The surface this antibody Fv covers is a mostly helical patch of a DUF4325 domain-containing protein from Hyphomicrobiales, together with a short loop and the C-terminal tail. It mixes hydrophobic side chains with charged ones.

Target: MVINLIDILPGAYTGEQGQVVYDMLSGHLKGGRNVTISFAGIDIATSAFVNAAFVPLLQIMALEEIKTNLKIVNSTKQINDMIKMRLTREAAREAA

Starting Fv: VH: QVQLVQSGAEVKKPGSSVKVSCKASGYLFFSYAMHWVRQAPGQGLEWMGIIAAAFDTNYYNQRFKGRVTITADESTSTAYMELSSLRSEDTAVYYCARLISHRSNDDYWGQGTLVTVSS VL: DIVMTQTPLSLSVTPGQPASISCRSSQSLLNSKGSNPLHWYLQKPGQSPQLLIYKASNRASGVPDRFSGSGSGTDFTLKISRVEAEDVGVYYCMQTFDAPLTFGQGTKLEIK

Co-folded model of the target and the binder:
Amino acid sequence: MVINLIDILPGAYTGEQGQVVYDMLSGHLKGGRNVTISFAGIDIATSAFVNAAFVPLLQIMALEEIKTNLKIVNSTKQINDMIKMRLTREAAREAA
Amino acid sequence: QVQLVQSGAEVKKPGSSVKVSCKASGYLFFSYAMHWVRQAPGQGLEWMGIIAAAFDTNYYNQRFKGRVTITADESTSTAYMELSSLRSEDTAVYYCARLISHRSNDDYWGQGTLVTVSS
Amino acid sequence: DIVMTQTPLSLSVTPGQPASISCRSSQSLLNSKGSNPLHWYLQKPGQSPQLLIYKASNRASGVPDRFSGSGSGTDFTLKISRVEAEDVGVYYCMQTFDAPLTFGQGTKLEIK
């Protein structure tokens, strides 16, 4: 399954926008299916967006499963670094 | 059988660096993060940071900002912790650990590596 | 940083008698799932820490049932119903609610 974020969101700025992405992702990934997220047309993602969209995946998947089953394409270095950093930090904690 | 086997004890001079290794076996190295924790003689435990080898990405305790570097080599299932600009206060036993997480209620610790910093 | 405060820092116990160790956090550890990511470790002399209790009240695999954990929010207790000679060491609480992960100062348990 491929999701082009700009087709469903005006940007990657808010936790509400992130929640929309998580709700789409989690059902497919929990069923063992691969998901590809395209950031084409989106240059920057905020921590609020990433924390809502991707970080909750740690509650249902191992780090290696996220790496294998979730593909991020057409993303900037800022977006990639933000996603990886937030996932790694959250792997150390259980606040949510 | 999960095992974490660390490199041997080291004696270092102030201002130098140390790099401690931690070889993991008995599990998929990329499936779990690795933590580093230290313990000064007669003192408590202090968390230093974490690495997610799957993403080659780490997160540090800010107390070690600029002095700690945590890395991993997937091909050898080995994590590394390097501490630079050593001081006498850095004399401690350094542990690697796979701690309890969202997916696992087990934890595993290396045997510890004594690093002594002395003139 | 979440500060973890243990009391007492030292215990001397007659074999067969109970022991109780308190751990208090500087903020609530009760997460949005209703769980408390507060864990208890024993470090026996010359050994690495080993997990006793996870998420406040759950015994880790292989831990005898004389060990129990309780508490929620900011106040947590580890109890040993009957202390045995093998229980000697330093007990730590640790929180995984937020990074940096933090430990209590430790409670040294000795046999009288």

All structures here are computed, and each effect on binding is a model's judgment of the interface rather than a measurement. Binder residues are marked HC (heavy chain) or LC (light chain), unmarked residues are the target's, and numbering is sequential along each chain. Each variant is compared with the parent, meaning the best design so far.

The first swap is HC H102L in CDR-H3, where histidine contacts the target's Leu58, Gln59 and Glu94 and hydrogen-bonds to the Arg93 backbone. Predicted binding drops. Leucine cannot be placed reliably, so the cause stays open.

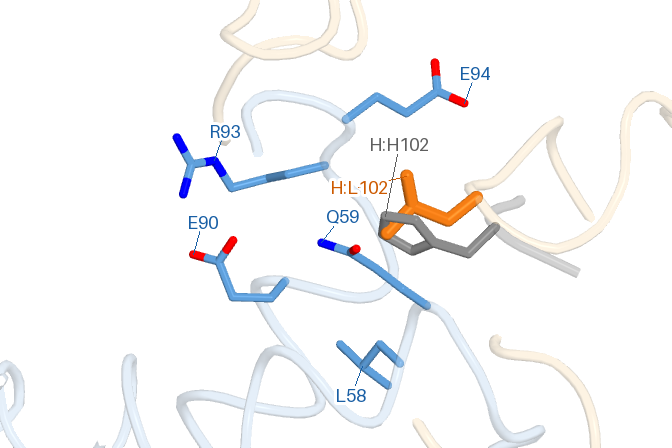
HC H102L near target Leu58, Gln59, Arg93 and Glu94, with the old side chain gray, the new one orange and target residues blue. The close-ups each come from a single predicted structure, whose polar contacts are dashed; some don't hold up in repeat predictions, and the text doesn't count them.

LC F97K replaces a CDR-L3 phenylalanine that rests on Ala95 and bonds to Arg93 through its own backbone. Modelled binding goes down. The lysine's position is uncertain, but a positive charge may be unwelcome beside Arg93.

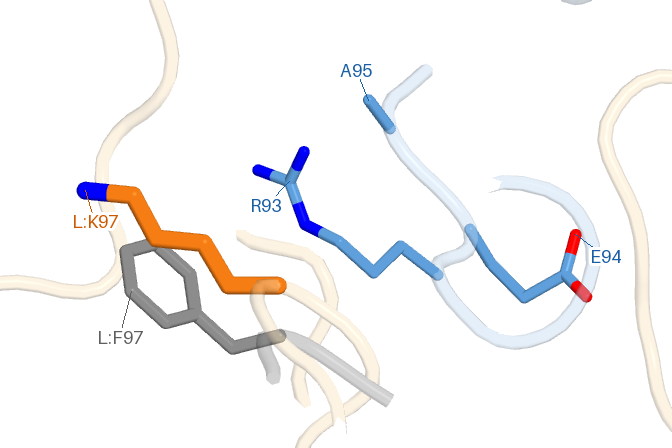
LC F97K with target Arg93, Glu94 and Ala95.

HC A33Y comes with LC D98W. The alanine grazes Leu63 and Ala91, while the aspartate forms salt bridges with Arg89 and Arg93. The model says the pair weakens the interface. Neither ring has a dependable placement, and crowding or the lost charge could be responsible.

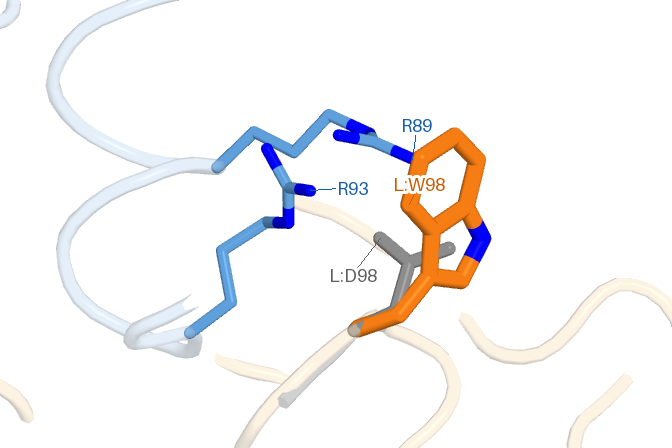
LC D98W, laid onto the earlier design's pose, with target Arg89 and Arg93.

LC D98E lengthens that same partner of Arg89 and Arg93 by one carbon. There is reason to expect weaker binding. Glutamate's geometry is unresolved, but since the charge is unchanged, side-chain length probably matters.

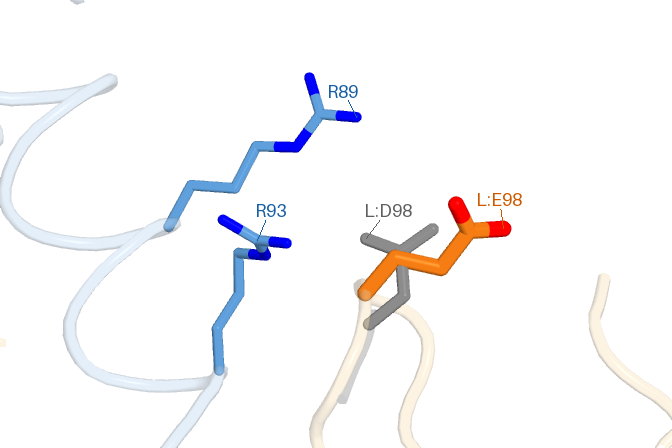
LC D98E with target Arg89 and Arg93.

HC N58E and LC T96N change an asparagine at the fringe of Met85 and Thr88 and a threonine whose backbone bonds to that of Glu94. Predicted binding rises, and this variant becomes the parent. LC Asn96 keeps the bond and also lies against Glu94, while HC Glu58 stays peripheral. That points toward the asparagine, though neither swap is tested alone.

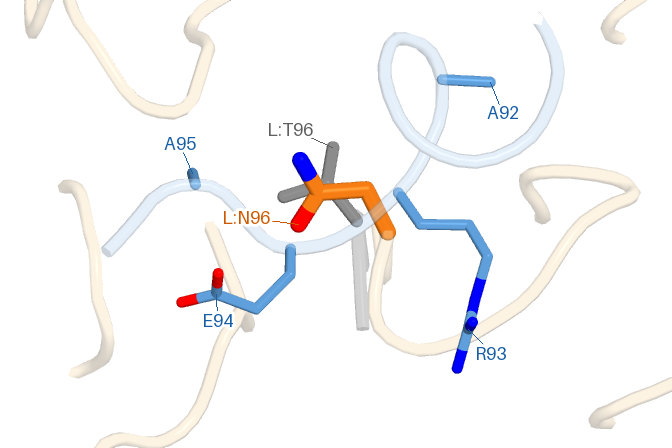
LC T96N with target Ala92 through Ala95.

HC H102I replaces a histidine that now touches Leu58 and hydrogen-bonds with Glu90, Arg93 and Glu94. Computed binding stays about level, so the parent is kept. Isoleucine contacts Leu58 and Gln59, while LC Lys55 and LC Asn96 gain polar contacts with Glu94, perhaps offsetting the lost bonds.

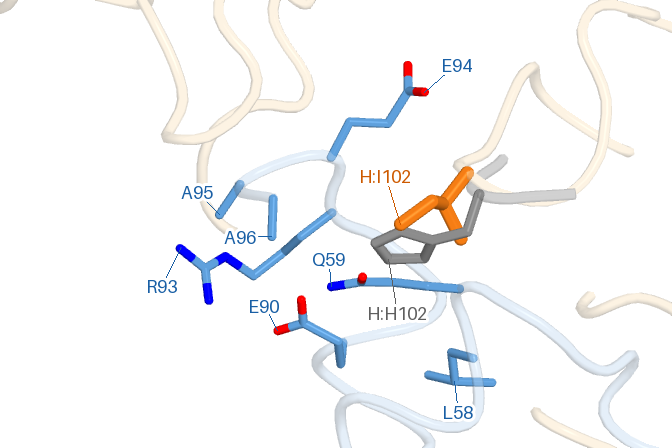
HC H102I with target Leu58, Gln59, Glu90 and Glu94.

HC H102W puts a larger ring in place of that histidine, between Leu58 and the tail. The model says this weakens the interface. Tryptophan reaches Leu58, Gln59 and Glu90 but keeps only the hydrogen bond to Arg93, and HC Arg103 leaves Ile60. Its bulk may disturb the loop.

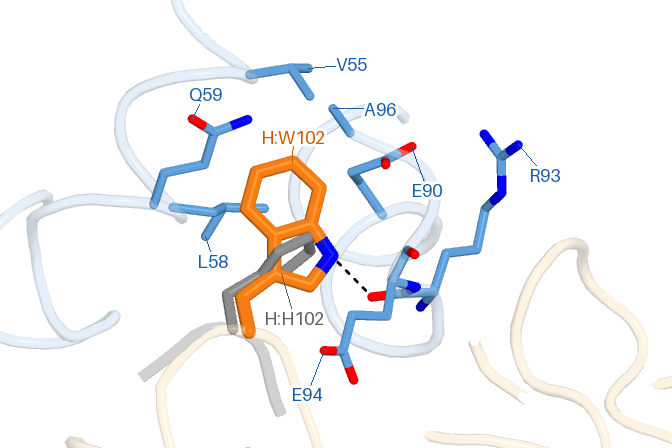
HC H102W with target Leu58, Gln59, Glu90 and Arg93.

HC F30G removes a CDR-H1 ring lying against Glu64 and Lys67. Binding is expected to be stronger, and the swap is carried forward. The backbone bond to Glu64 survives. Lys67 trades a hydrogen bond with HC Ala54 for a salt bridge with framework HC Glu74, although that acid also nears Glu64. The ring may have obstructed a better partner for the lysine.

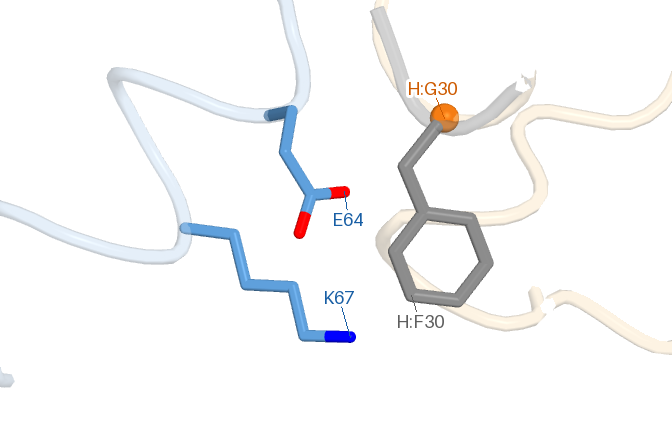
HC F30G with target Glu64 and Lys67.

LC A99V enlarges an alanine that only brushes Arg89 and Arg93. Predicted binding rises, giving a new parent. Valine settles against both arginines, probably using their hydrocarbon stems, which seems to outweigh losses such as the hydrogen bond from HC Tyr59 to Arg89.

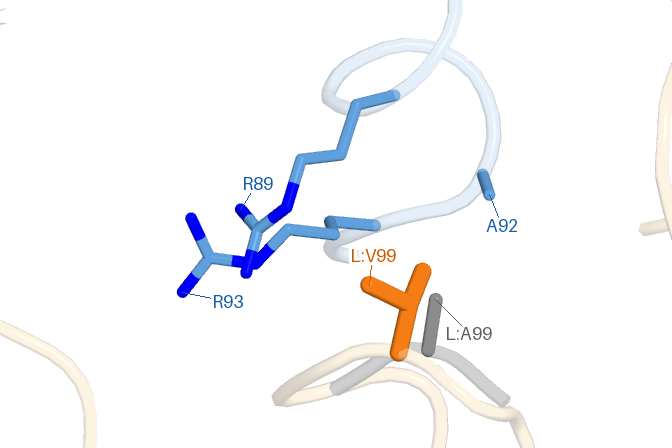
LC A99V with target Arg89, Ala92 and Arg93.

HC A33V changes the alanine that skims Leu63 and Ala91. Modelled binding goes up, and the swap is kept. Valine meets Ala91 and Ala92, while HC Ile50 shifts from Ala91 to Thr88. A small branched side chain plausibly fills the space over these alanines, where the earlier tyrosine may have been too large.

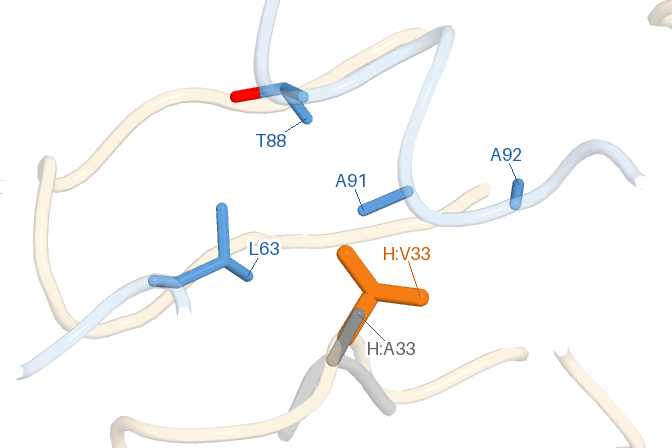
HC A33V with target Leu63, Thr88, Ala91 and Ala92.

HC S101Y is paired with LC N96Q. The serine hardly reaches Ala91 and Glu94, and the asparagine holds Glu94. The model rates the interface about the same, so neither is adopted. Tyrosine contacts Ala91 and glutamine adds Ala92 and Arg93, but LC Asn31 loses contacts with Glu94 and Ala95, possibly cancelling the gains.

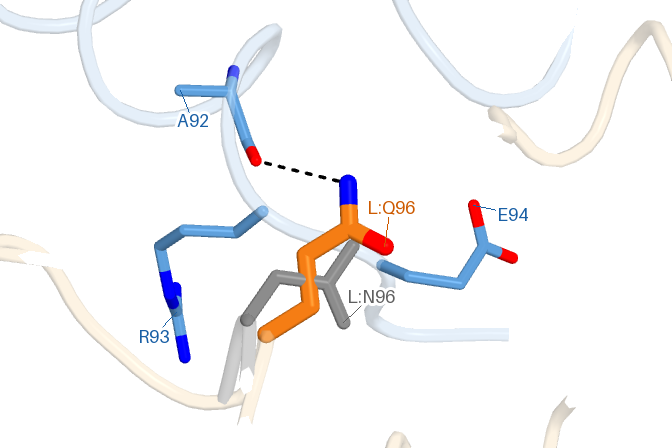
LC N96Q with target Ala92, Arg93 and Glu94.

HC S101T adds a methyl group to that serine near Ala91 and Glu94. Expected binding is neither clearly stronger nor weaker, and the parent stands. Threonine is just as marginal a contact, which likely explains the result.

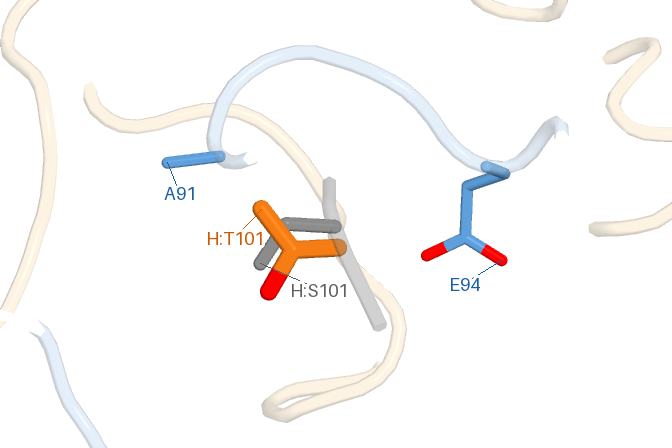
HC S101T with target Ala91 and Glu94.

HC Y59F takes the hydroxyl off a CDR-H2 ring lying on Met85 and Arg89. Predicted binding stays roughly level, and tyrosine is retained. Phenylalanine covers the same residues, suggesting that the ring does the work in this parent.

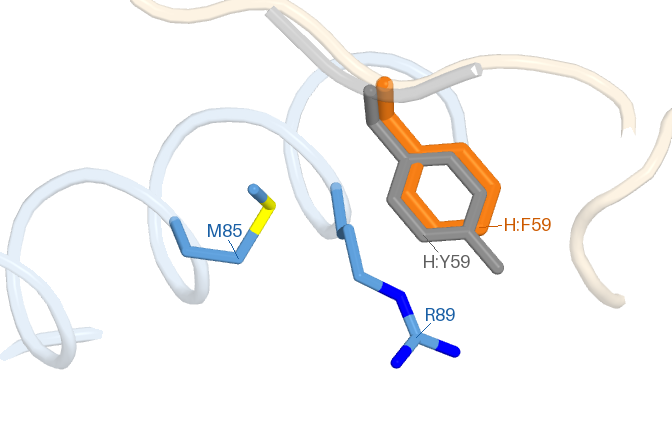
HC Y59F with target Met85 and Arg89.

HC T57A and HC R103F replace a threonine touching Lys84, Met85 and Thr88 and an arginine touching Ala62. Computed binding goes down. Phenylalanine spreads across Ile60, Met61 and Ala62, but alanine keeps only Lys84. Lost helix contact is a plausible cause, though removing the arginine could also contribute.

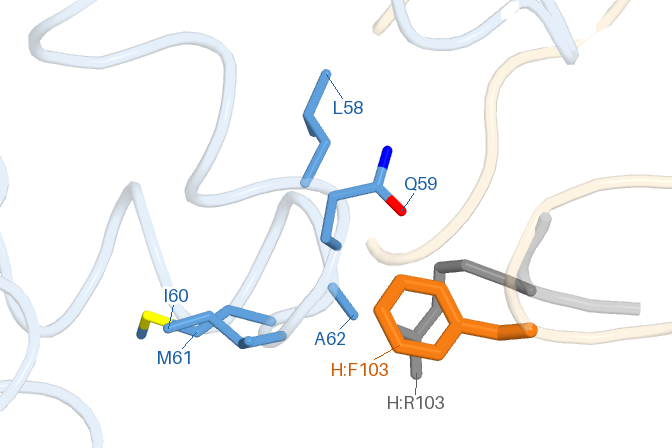
HC R103F with target Leu58 through Ala62.

HC G30D comes with HC H102V. The glycine offers only its backbone bond to Glu64, and the histidine engages Leu58 and Glu94. The model says the pair strengthens the interface, so both join the parent. Aspartate keeps the bond and adds a salt bridge to Lys67. Valine pairs backbone to backbone with Arg93, while HC Arg103 takes over Leu58. Charge pairing, a better-seated loop or both could explain the gain.

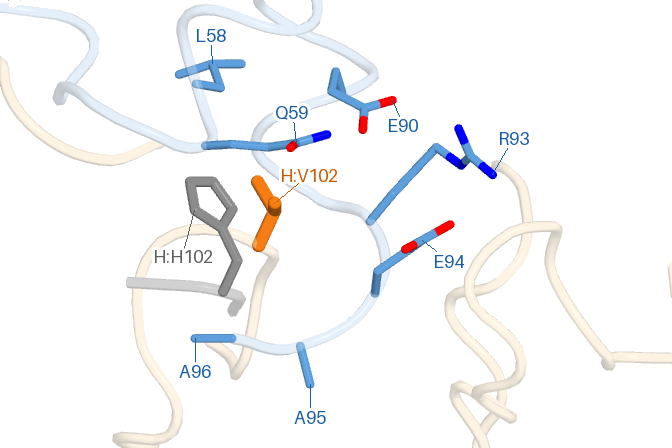
HC H102V with target Leu58, Gln59, Arg93 and Glu94.

HC I50V shortens an isoleucine spanning Thr88 and Ala92. There is reason to expect little change in binding, and isoleucine stays. Valine holds Ala92 alone, so the reach to Thr88 appears dispensable.

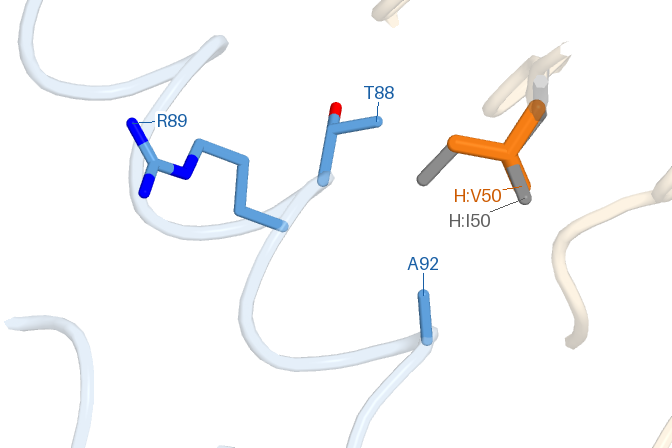
HC I50V with target Thr88, Arg89 and Ala92.

HC S104R replaces a serine just within reach of Ala96. Predicted binding drops. Arginine finds no lasting partner, and the bonds from HC Val102 to Arg93 and HC Arg103 to Leu58 disappear. Other bonds form, but the loop may be seated less well.

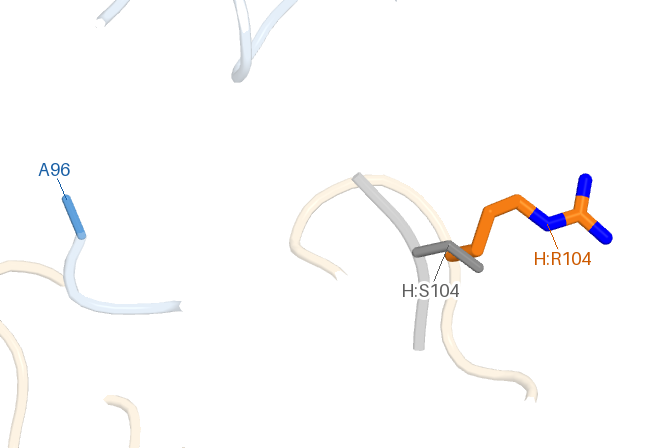
HC S104R with target Ala96.

HC Y59S and LC L101F change the tyrosine on Met85 and Arg89 and a leucine that grazes Ala92. Modelled binding goes down sharply. Serine hydrogen-bonds to Arg89 but gives up the ring's packing, while phenylalanine presses on Ala92 and Arg93, and HC His35 loses Ala92. Uncovering Met85 and crowding Ala92 are both plausible causes, and this variant cannot separate them.

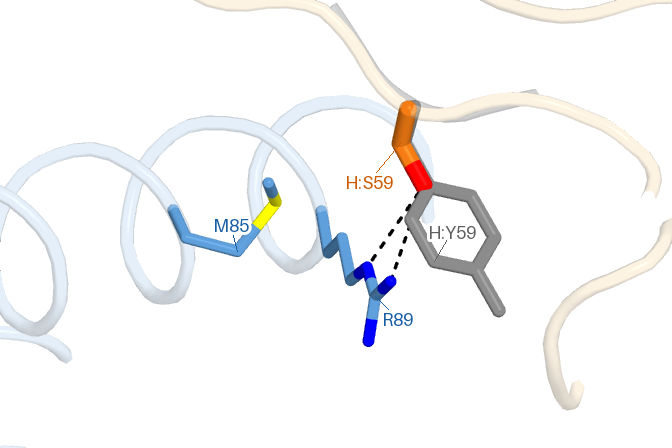
HC Y59S with target Met85 and Arg89.

The best design overall carries HC F30D (by way of glycine), HC A33V, HC N58E, HC H102V, LC T96N and LC A99V. It is predicted to bind far better than the start, with a confidently modelled interface.

Its sequence: VH: QVQLVQSGAEVKKPGSSVKVSCKASGYLFDSYVMHWVRQAPGQGLEWMGIIAAAFDTEYYNQRFKGRVTITADESTSTAYMELSSLRSEDTAVYYCARLISVRSNDDYWGQGTLVTVSS VL: DIVMTQTPLSLSVTPGQPASISCRSSQSLLNSKGSNPLHWYLQKPGQSPQLLIYKASNRASGVPDRFSGSGSGTDFTLKISRVEAEDVGVYYCMQNFDVPLTFGQGTKLEIK

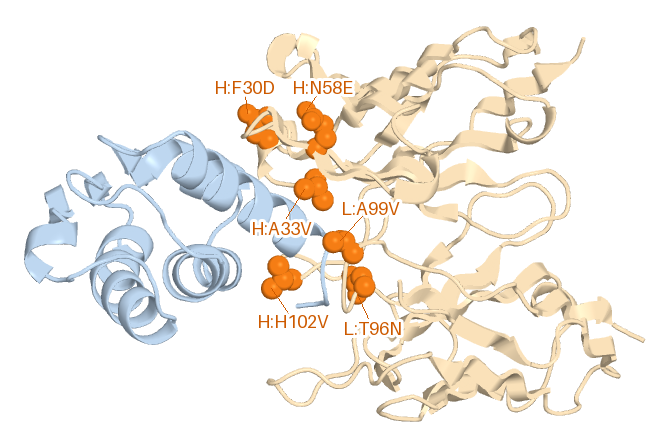
The whole final complex, with the target pale blue, the binder pale orange and side chains that differ from the start as orange spheres.

For this target, the predictions favor compact hydrophobic side chains over the helix from Lys84 to Ala92: valine at HC 33 and LC 99, and isoleucine or valine at HC 50. Either tyrosine or phenylalanine serves at HC 59, alongside HC Thr57 and the broadly contacting HC Phe55, which is never varied. Near Lys67 they favor acidic partners, HC Asp30 and HC Glu74, over a ring at HC 30.

The tail is held largely through backbone hydrogen bonds, including those from LC Asn96 and HC Val102, although both arrive in paired swaps. The predictions also prefer keeping LC Phe97 and LC Asp98, even though the aspartate's salt bridges are absent from the final model. They disfavor new positive charges at LC 97 and HC 104, leucine or tryptophan at HC 102 and, on the evidence of paired swaps only, large rings at HC 33 or LC 101 and very small residues at HC 57 or HC 59.